The target was a bacterial DUF4911 domain-containing protein.

Target sequence: MVTYELVIDEPDIWFVQSVLDTADHICMVDKTTMAGPKGHMKVMLSEEAEEDFVYLVKKLWQSSSFTYGRI

Starting nanobody, numbered sequentially along the chain like the target: QVQLVESGGGLVQAGDSLRLSCAASGRTSGIQTMAWFRQAPGKEREFVAAIKWSDGSTYYADSVRGRFTISKDNAKNTVNLRMNSLKSEDTAIYYCAAAGFADTRRIYDADDYHYWGQGTQVTVSS

The predicted pose of the binder on its target:
């Protein structure tokens, strides 16, 4: 089990959440915690899905900009 | 979308120094890693140097360690590459790249970077 943290500008959180929720075969959003203008979204996935998740994140970058990393 | 614009390339002699700049504009708030890659004619694009925004950590290819210095200017969303003791082997098109990843494992792989500049030519004559 792998956990990623995405740090997303507040106006973009709904979009990222929506896409990740649709991709429920790849990952599961655990929770998002607000820290000022940024949301810290925790995303859980299997090790086998990690490369599919990273590919999805790179696609999300076409419409949004956020920091991401394995924690 | 993010736009990256490189500047500072040119023709220099071996032993000279040169300073490249890369200015990022657009939706830059998610950028965590910026890097320089280079591509010589007939070769694959190779990693040169990277800097992480959060802690300022720097990373270098062995071939440039000790000669090149990457730095950032947070106020201008600009990354600089100071290249000292240039060699003919440094001749290439230098590309700026940006990504959102914080993971150190992804720094060296061009496929993990999301946005790229158009490149600036550096030519080192001997």
């Amino acid at each position: 089990m792998v956990t990623y943290e995405l740090v997303i500008d507040e106006p973009d959180i709904w979009f990222v959440q929506s896409v990740l929720d649709t991709a429920d075969h790849i990952c599961m959003v655990d929770k998002t915690t607000m820290a000022g203008p940024k949301g810290h979204m925790k995303v859980m996935l299997s090790e086998e899905a990690e490369e599919d998740f990273v590919y999805l994140v790179k696609k999300l970058w076409q419409s949004s900009s956020f920091t991401y990393g394995r924690i | 979308q993010v736009q990256l614009v490189e500047s500072g390339g040119g023709l220099v002699q071996a032993g000279d120094s040169l300073r490249l700049s890369c200015a990022a504009s657009g939706r830059t708030s998610g950028i965590q890693t910026m890097a320089w890659f280079r591509q010589a004619p007939g070769k694959e694009r190779e990693f040169v140097a990277a800097i992480k925004w959060s802690d300022g950590s720097t990373y270098y290819a062995d071939s440039v360690r000790g000669r090149f210095t990457i730095s950032k200017d947070n106020a201008k969303n600009t990354v600089n590459l100071r290249m000292n003791s240039l060699k003919s082997e440094d001749t290439a098109i230098y590309y700026c790249a940006a990504a959102g990843f914080a993971d150190t494992r992804r720094i060296y792989d061009a496929d993990d970077y999301h946005y790229w500049g158009q490149g600036t030519q550096v030519t080192v004559s001997s």

Nothing was measured in the laboratory; every structure and every effect on binding was predicted by a model.

Within the binder, the Tyr115→Phe substitution in CDR3 increased predicted affinity for the target. Tyrosine had packed against the target's helical Trp61 and hydrogen-bonded to its backbone. Phenylalanine gave up the bond but kept the packing, which suggested that the ring mattered more than a hydroxyl that is costly to withdraw from water. This candidate became the running best.

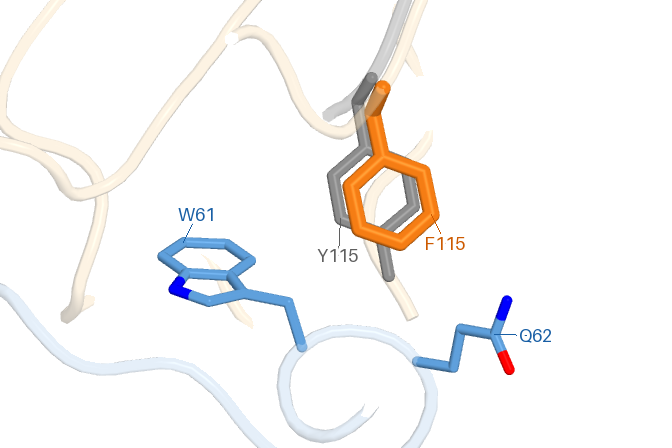
Tyr115→Phe beside target Trp61 and Gln62, with the old side chain in gray, the new one in orange and target residues in blue. The close-ups each come from a single predicted structure, whose polar contacts are dashed; the description keeps to bonds found in a majority of the models.

For the Ala102→Arg candidate, also in CDR3, predicted affinity relative to the running best rose. Alanine had offered only backbone hydrogen bonding to Tyr68 on a target strand. Arginine retained this, formed a salt bridge with target Glu5, hydrogen-bonded to the Glu5 backbone and to Thr67, and packed on Tyr68 and Gly69. Its length and positive charge apparently suited this acidic stretch of sheet, and it was carried forward.

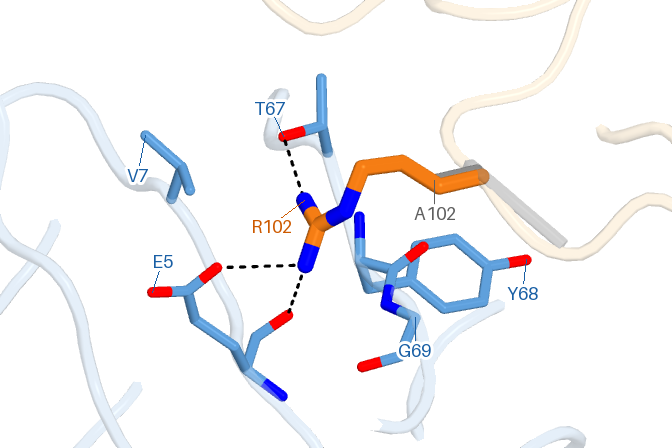
Ala102→Arg with target Glu5, Thr67, Tyr68 and Gly69.

Model output for Ile31→Lys in CDR1 showed greatly impaired binding. Isoleucine had only grazed target Trp61 and Ser65, yet lysine made no lasting contact and the nanobody docked differently. A long, charged side chain may have fitted poorly beside the tryptophan, though the sparse original contacts did not account for so large an effect.

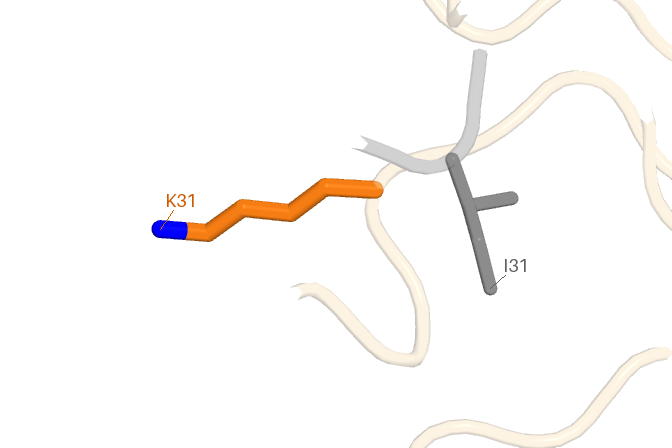
Ile31→Lys, with the earlier binder overlaid on the new pose and no target residue near enough to draw.

Taken on its own, Phe115→Leu appeared roughly binding-neutral in the model. Leucine only brushed target Trp61, where phenylalanine had packed against it, and binder Asp103 lost its packing on target Gly69. An aliphatic side chain thus seemed tolerable here, but it brought no advantage and Phe115 stayed.

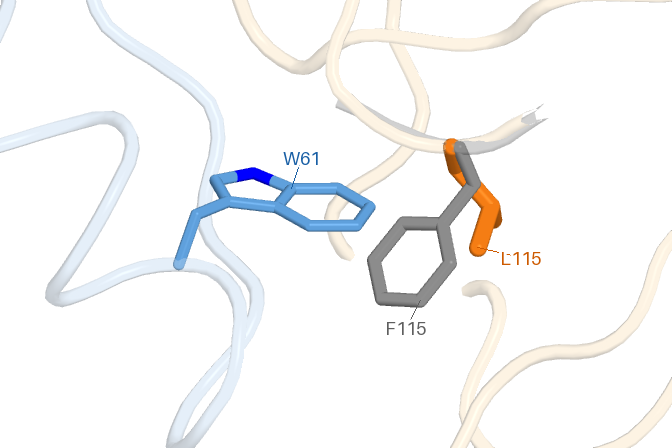
Phe115→Leu next to target Trp61.

Introducing Asp103→Tyr in CDR3 gave much looser predicted binding. Aspartate had rested on target Gly69 and hydrogen-bonded to the backbone of Arg70. With tyrosine, the model could not place the nanobody reliably. A bulky ring may have been too much for a site so close to the target's main chain, and losing the negative charge near Arg70 may also have mattered.

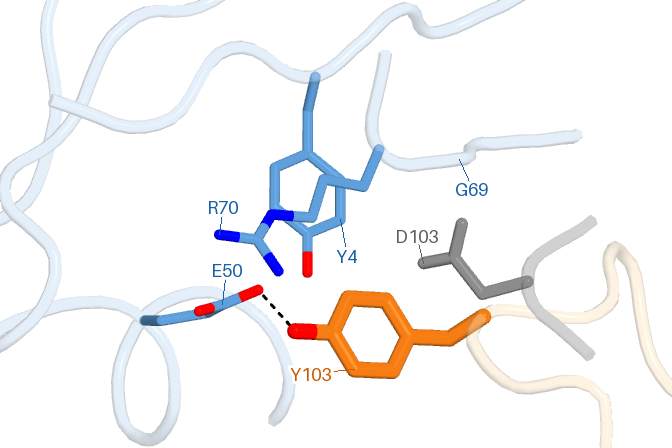
Asp103→Tyr with target Tyr4, Glu50, Gly69 and Arg70.

The binder's Arg102→Glu substitution sharply decreased its predicted affinity. Glutamate preserved the backbone pairing with target Tyr68 but lost arginine's interactions with Glu5 and Thr67 and its packing along the strand. Binder Asp103 also stopped packing on target Gly69. Placing an acid near the target's Glu5 probably turned attraction into repulsion.

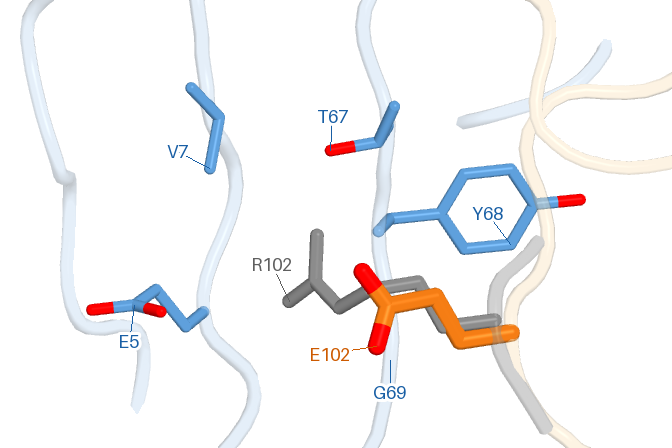
Arg102→Glu with target Glu5, Thr67, Tyr68 and Gly69.

For the Phe101→Leu candidate in CDR3, computed affinity fell steeply. Both side chains packed on target Tyr68. Elsewhere, binder Arg102 gained packing on target Thr67, while binder Arg106 lost its hydrogen bond to target Tyr4. These shifts hardly explained the size of the drop, but a broad aromatic face may have complemented the tyrosine better than a branched aliphatic group.

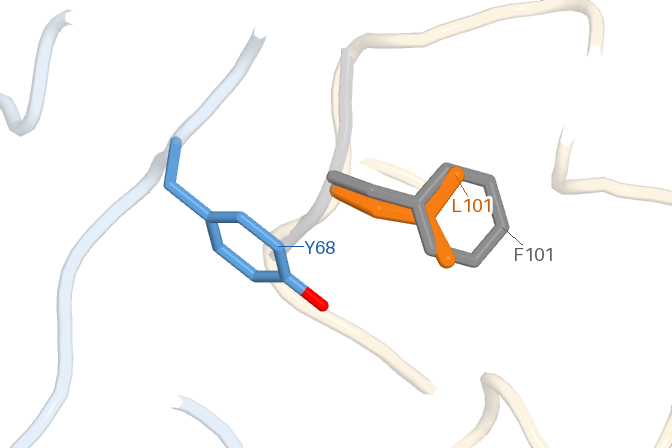
Phe101→Leu against target Tyr68.

Model output for Ile31→Thr in CDR1 together with Asp111→Leu in CDR3 indicated severely impaired binding, with no dependable docking arrangement. Ile31 had lightly touched target Trp61 and Ser65, and the backbone of Asp111 had hydrogen-bonded to target Lys58. The pair made one site more polar and removed an acid near a lysine at the other, so either could have been responsible.

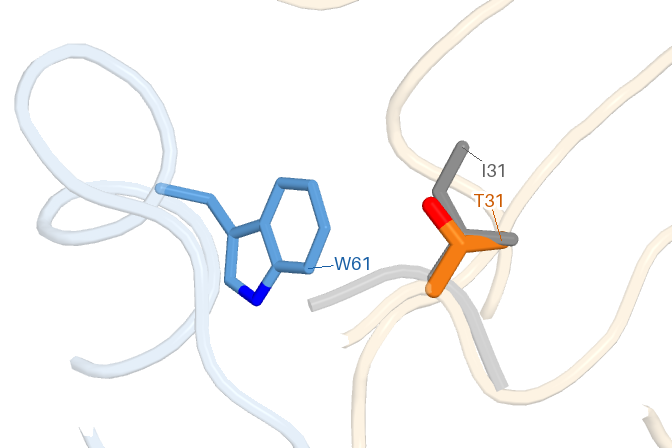
Ile31→Thr beside target Trp61, with the variant overlaid on the earlier design's pose.

Taken together, the CDR3 substitutions Ala99→Val and Phe115→Met appeared to disfavor predicted binding strongly. Valine, like alanine, scarcely reached target Trp61, while methionine kept the packing on Trp61 and added Gln62. Binder Val2 and Gly30 gained contacts with Trp61, and binder Phe101 with target Gly69. However, binder Asp103 let go of target Gly69 and Arg70, and binder Arg106 of target Tyr4. The loop may have shifted toward one patch at the expense of another, but neither substitution could be singled out.

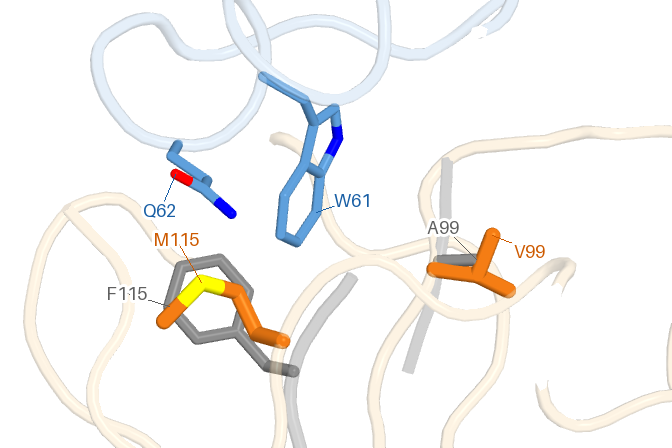
Ala99→Val and Phe115→Met with target Trp61 and Gln62.

Introducing His114→Gln in CDR3 produced far looser binding in the model. Histidine had packed on target Trp61 and Tyr68 and hydrogen-bonded to the latter; glutamine lay instead against Lys58, Trp61 and Gln62 on the helix. Binder Asp112 gained a salt bridge with target Lys58, but binder Arg106 lost its bridge to target Glu50, and binder Arg27 its backbone bond to target Ser65. A flexible polar amide may have been a poor partner for the tryptophan.

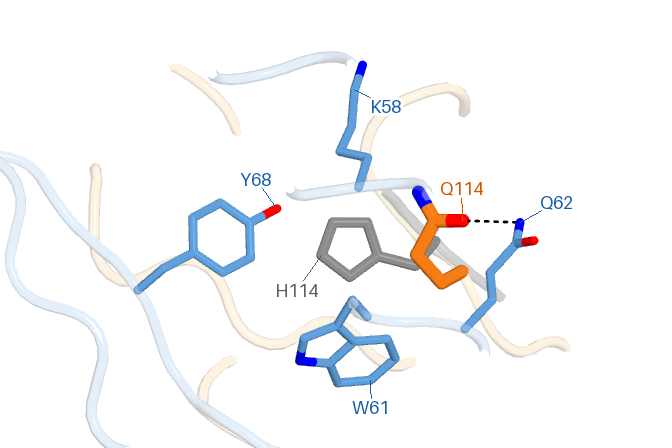
His114→Gln with target Lys58, Trp61, Gln62 and Tyr68.

Within the binder, Phe101→Met decreased predicted affinity, though less severely than leucine had. Methionine still packed on target Tyr68, and binder His114 picked up packing on target Lys58. However, binder Asp103 lost target Gly69 and Arg70, and the bond from binder Arg106 to target Tyr4 disappeared again. Both replacements suggested that the phenyl ring helped hold the rest of CDR3 in position.

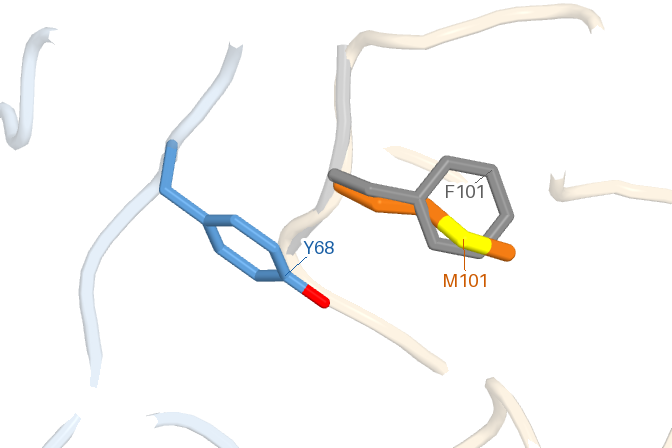
Phe101→Met against target Tyr68.

For the candidate combining Arg102→Lys and Asp103→Asn, predicted affinity fell a long way, and no trustworthy pose emerged. The original pair had engaged target Glu5 and the strand from Thr67 to Arg70. Lysine keeps the charge but lacks arginine's flat, hydrogen-bonding guanidinium, while asparagine keeps aspartate's shape without its charge. Either difference might have mattered, and the two were not tested separately.

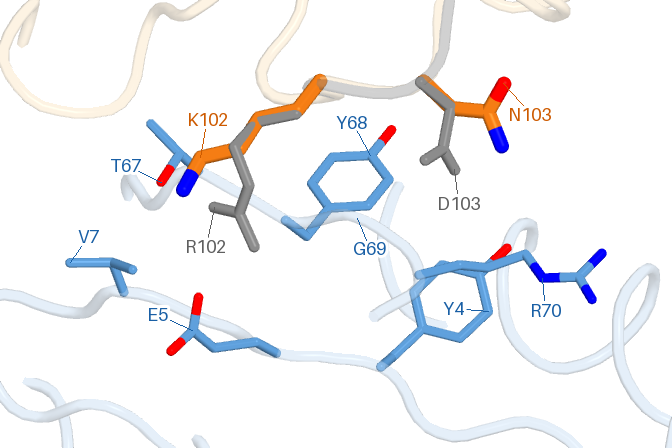
Arg102→Lys and Asp103→Asn near target Glu5 and Thr67 to Arg70, with the variant overlaid on the earlier design's pose.

Model output for His114→Val showed improved binding. Valine surrendered histidine's contacts with target Tyr68 and packed on Lys58, Trp61 and Gln62. Binder Gly30 switched its backbone bond from target Ser65 to Trp61, binder Arg27 reached Ser65 through its side chain instead of its backbone, and binder Arg102 gained a bond to the target's Thr67 backbone. Glutamine had touched the same helical residues as valine, so the gain probably came from presenting them with a compact, nonpolar group. This became the running best.

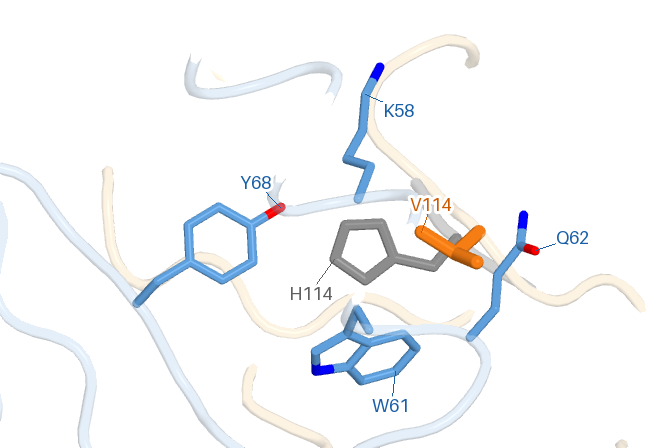
His114→Val with target Lys58, Trp61, Gln62 and Tyr68.

Taken on its own, Ala98→Thr at the base of CDR3 appeared to disfavor binding heavily, and the model settled on no convincing complex. Alanine had made only marginal contact with target Trp61. That contact did not explain the result, although a larger, branched residue might have crowded the neighboring loops.

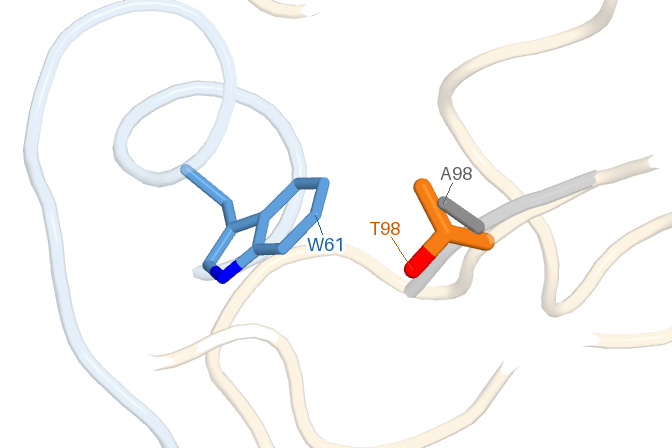
Ala98→Thr near target Trp61, with the variant overlaid on the earlier design's pose.

Introducing Gln32→Ala in CDR1 along with Ala98→Thr gave tighter predicted binding. Alanine packed on target Thr67 as glutamine had, and threonine now packed properly against target Trp61. Since Thr98 alone had fared badly, its effect depended on position 32, where the smaller side chain perhaps made room for it. Ala32 was never tested alone, and both substitutions entered the running best.

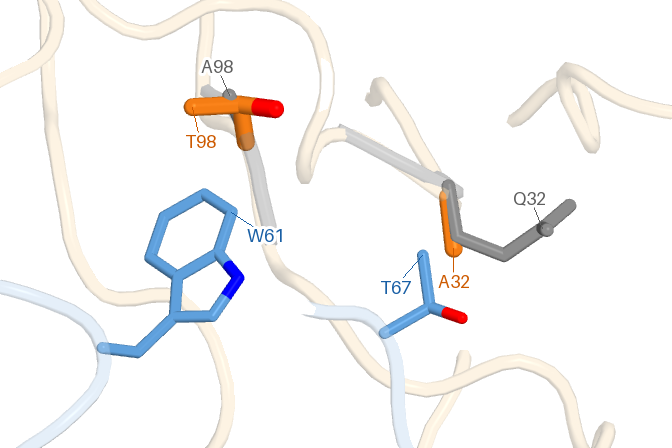
Gln32→Ala and Ala98→Thr with target Trp61 and Thr67.

The binder's Gly30→Leu substitution in CDR1 greatly decreased predicted affinity and left the pose uncertain. Glycine had hydrogen-bonded through its backbone to target Trp61. That close approach may have required either the absence of a side chain or a backbone conformation that leucine adopts less readily.

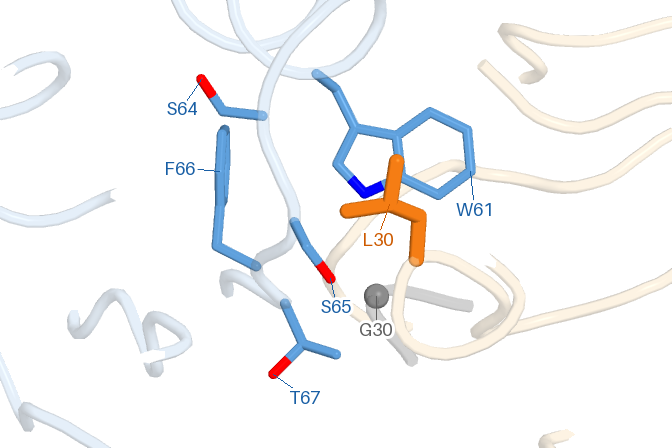
Gly30→Leu near target Trp61 and Ser64 to Thr67, with the variant overlaid on the earlier design's pose.

For the Arg102→Ser candidate, modelled affinity relative to the running best fell. Serine maintained the main-chain pairing with target Tyr68 and also hydrogen-bonded to that backbone through its hydroxyl, but arginine's contacts with Glu5 and Thr67 and its packing on Tyr68 were gone. The loss was milder than glutamate's on an earlier background, consistent with a neutral residue forfeiting attraction without adding repulsion.

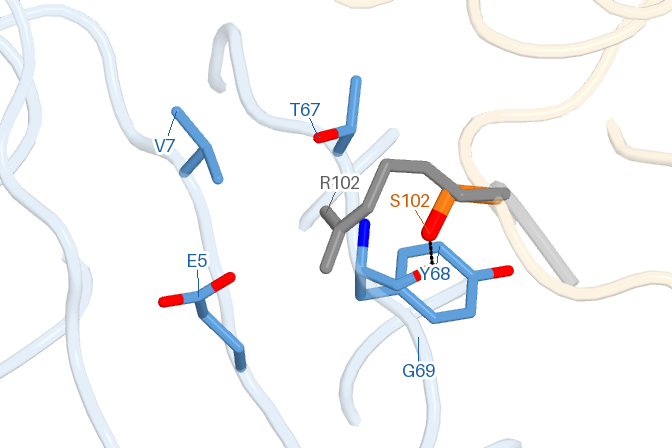
Arg102→Ser with target Glu5, Thr67, Tyr68 and Gly69.

Model output for Ile31→Val pointed to badly impaired binding, without a reliable placement of the nanobody. In the running best, isoleucine packed on target Trp61. Valine is just one carbon shorter, so hydrophobic character alone seemed insufficient. Together with the lysine result, this suggested a need for isoleucine's particular reach and shape, whether against the target or within CDR1.

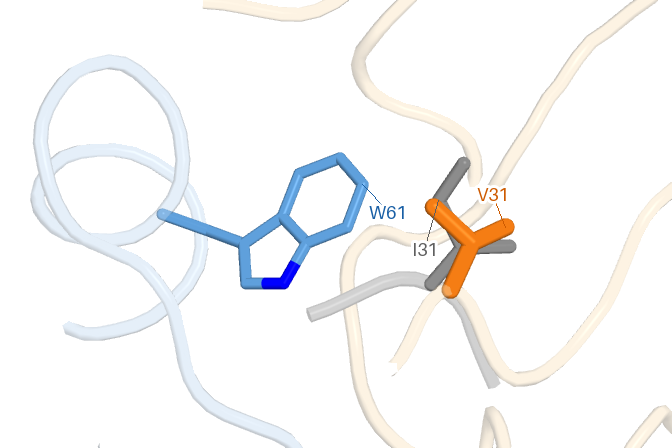
Ile31→Val beside target Trp61, with the variant overlaid on the earlier design's pose.

The best design overall carried Gln32→Ala, Ala98→Thr, Ala102→Arg, His114→Val and Tyr115→Phe. It was predicted to bind far better than the starting nanobody, with a confidently modelled interface.

Final sequence: QVQLVESGGGLVQAGDSLRLSCAASGRTSGIATMAWFRQAPGKEREFVAAIKWSDGSTYYADSVRGRFTISKDNAKNTVNLRMNSLKSEDTAIYYCATAGFRDTRRIYDADDYVFWGQGTQVTVSS

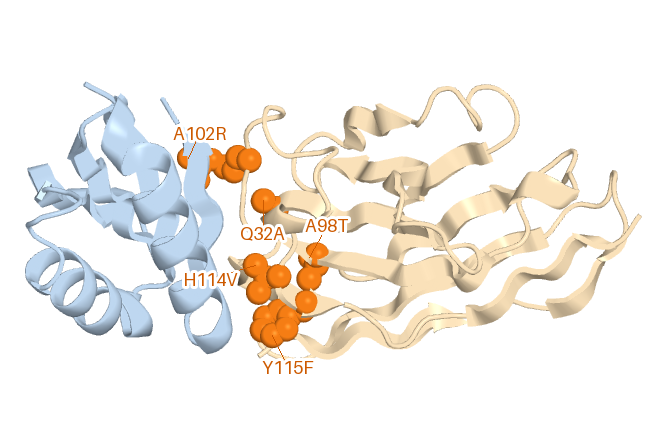
The whole final complex, with the target in pale blue, the binder in pale orange and the substituted side chains as orange spheres.

The predictions favored a binder that gripped both the target's helix at Trp61 and its strand at Tyr68. Around Trp61, they preferred close, mostly nonpolar packing from binder Ile31, Val114 and Phe115, with leucine tolerated at 115 and glycine retained at 30. Thr98 joined this patch only when accompanied by Ala32.

Along the strand, they favored backbone pairing from binder Gly100 and Arg102, an aromatic ring at 101, arginine at 102 to reach target Glu5, and aspartate at 103. Salt bridges from binder Arg27 to target Asp12, binder Arg105 and Arg106 to target Glu50, and binder Asp112 to target Lys58 completed the interface, although those positions were never varied.

The changes to avoid, according to the predictions, were bulk at binder positions 30 and 103, lysine or even valine at 31, aliphatic replacements at 101, an acidic or short side chain at 102, glutamine at 114, and Thr98 while Gln32 remained.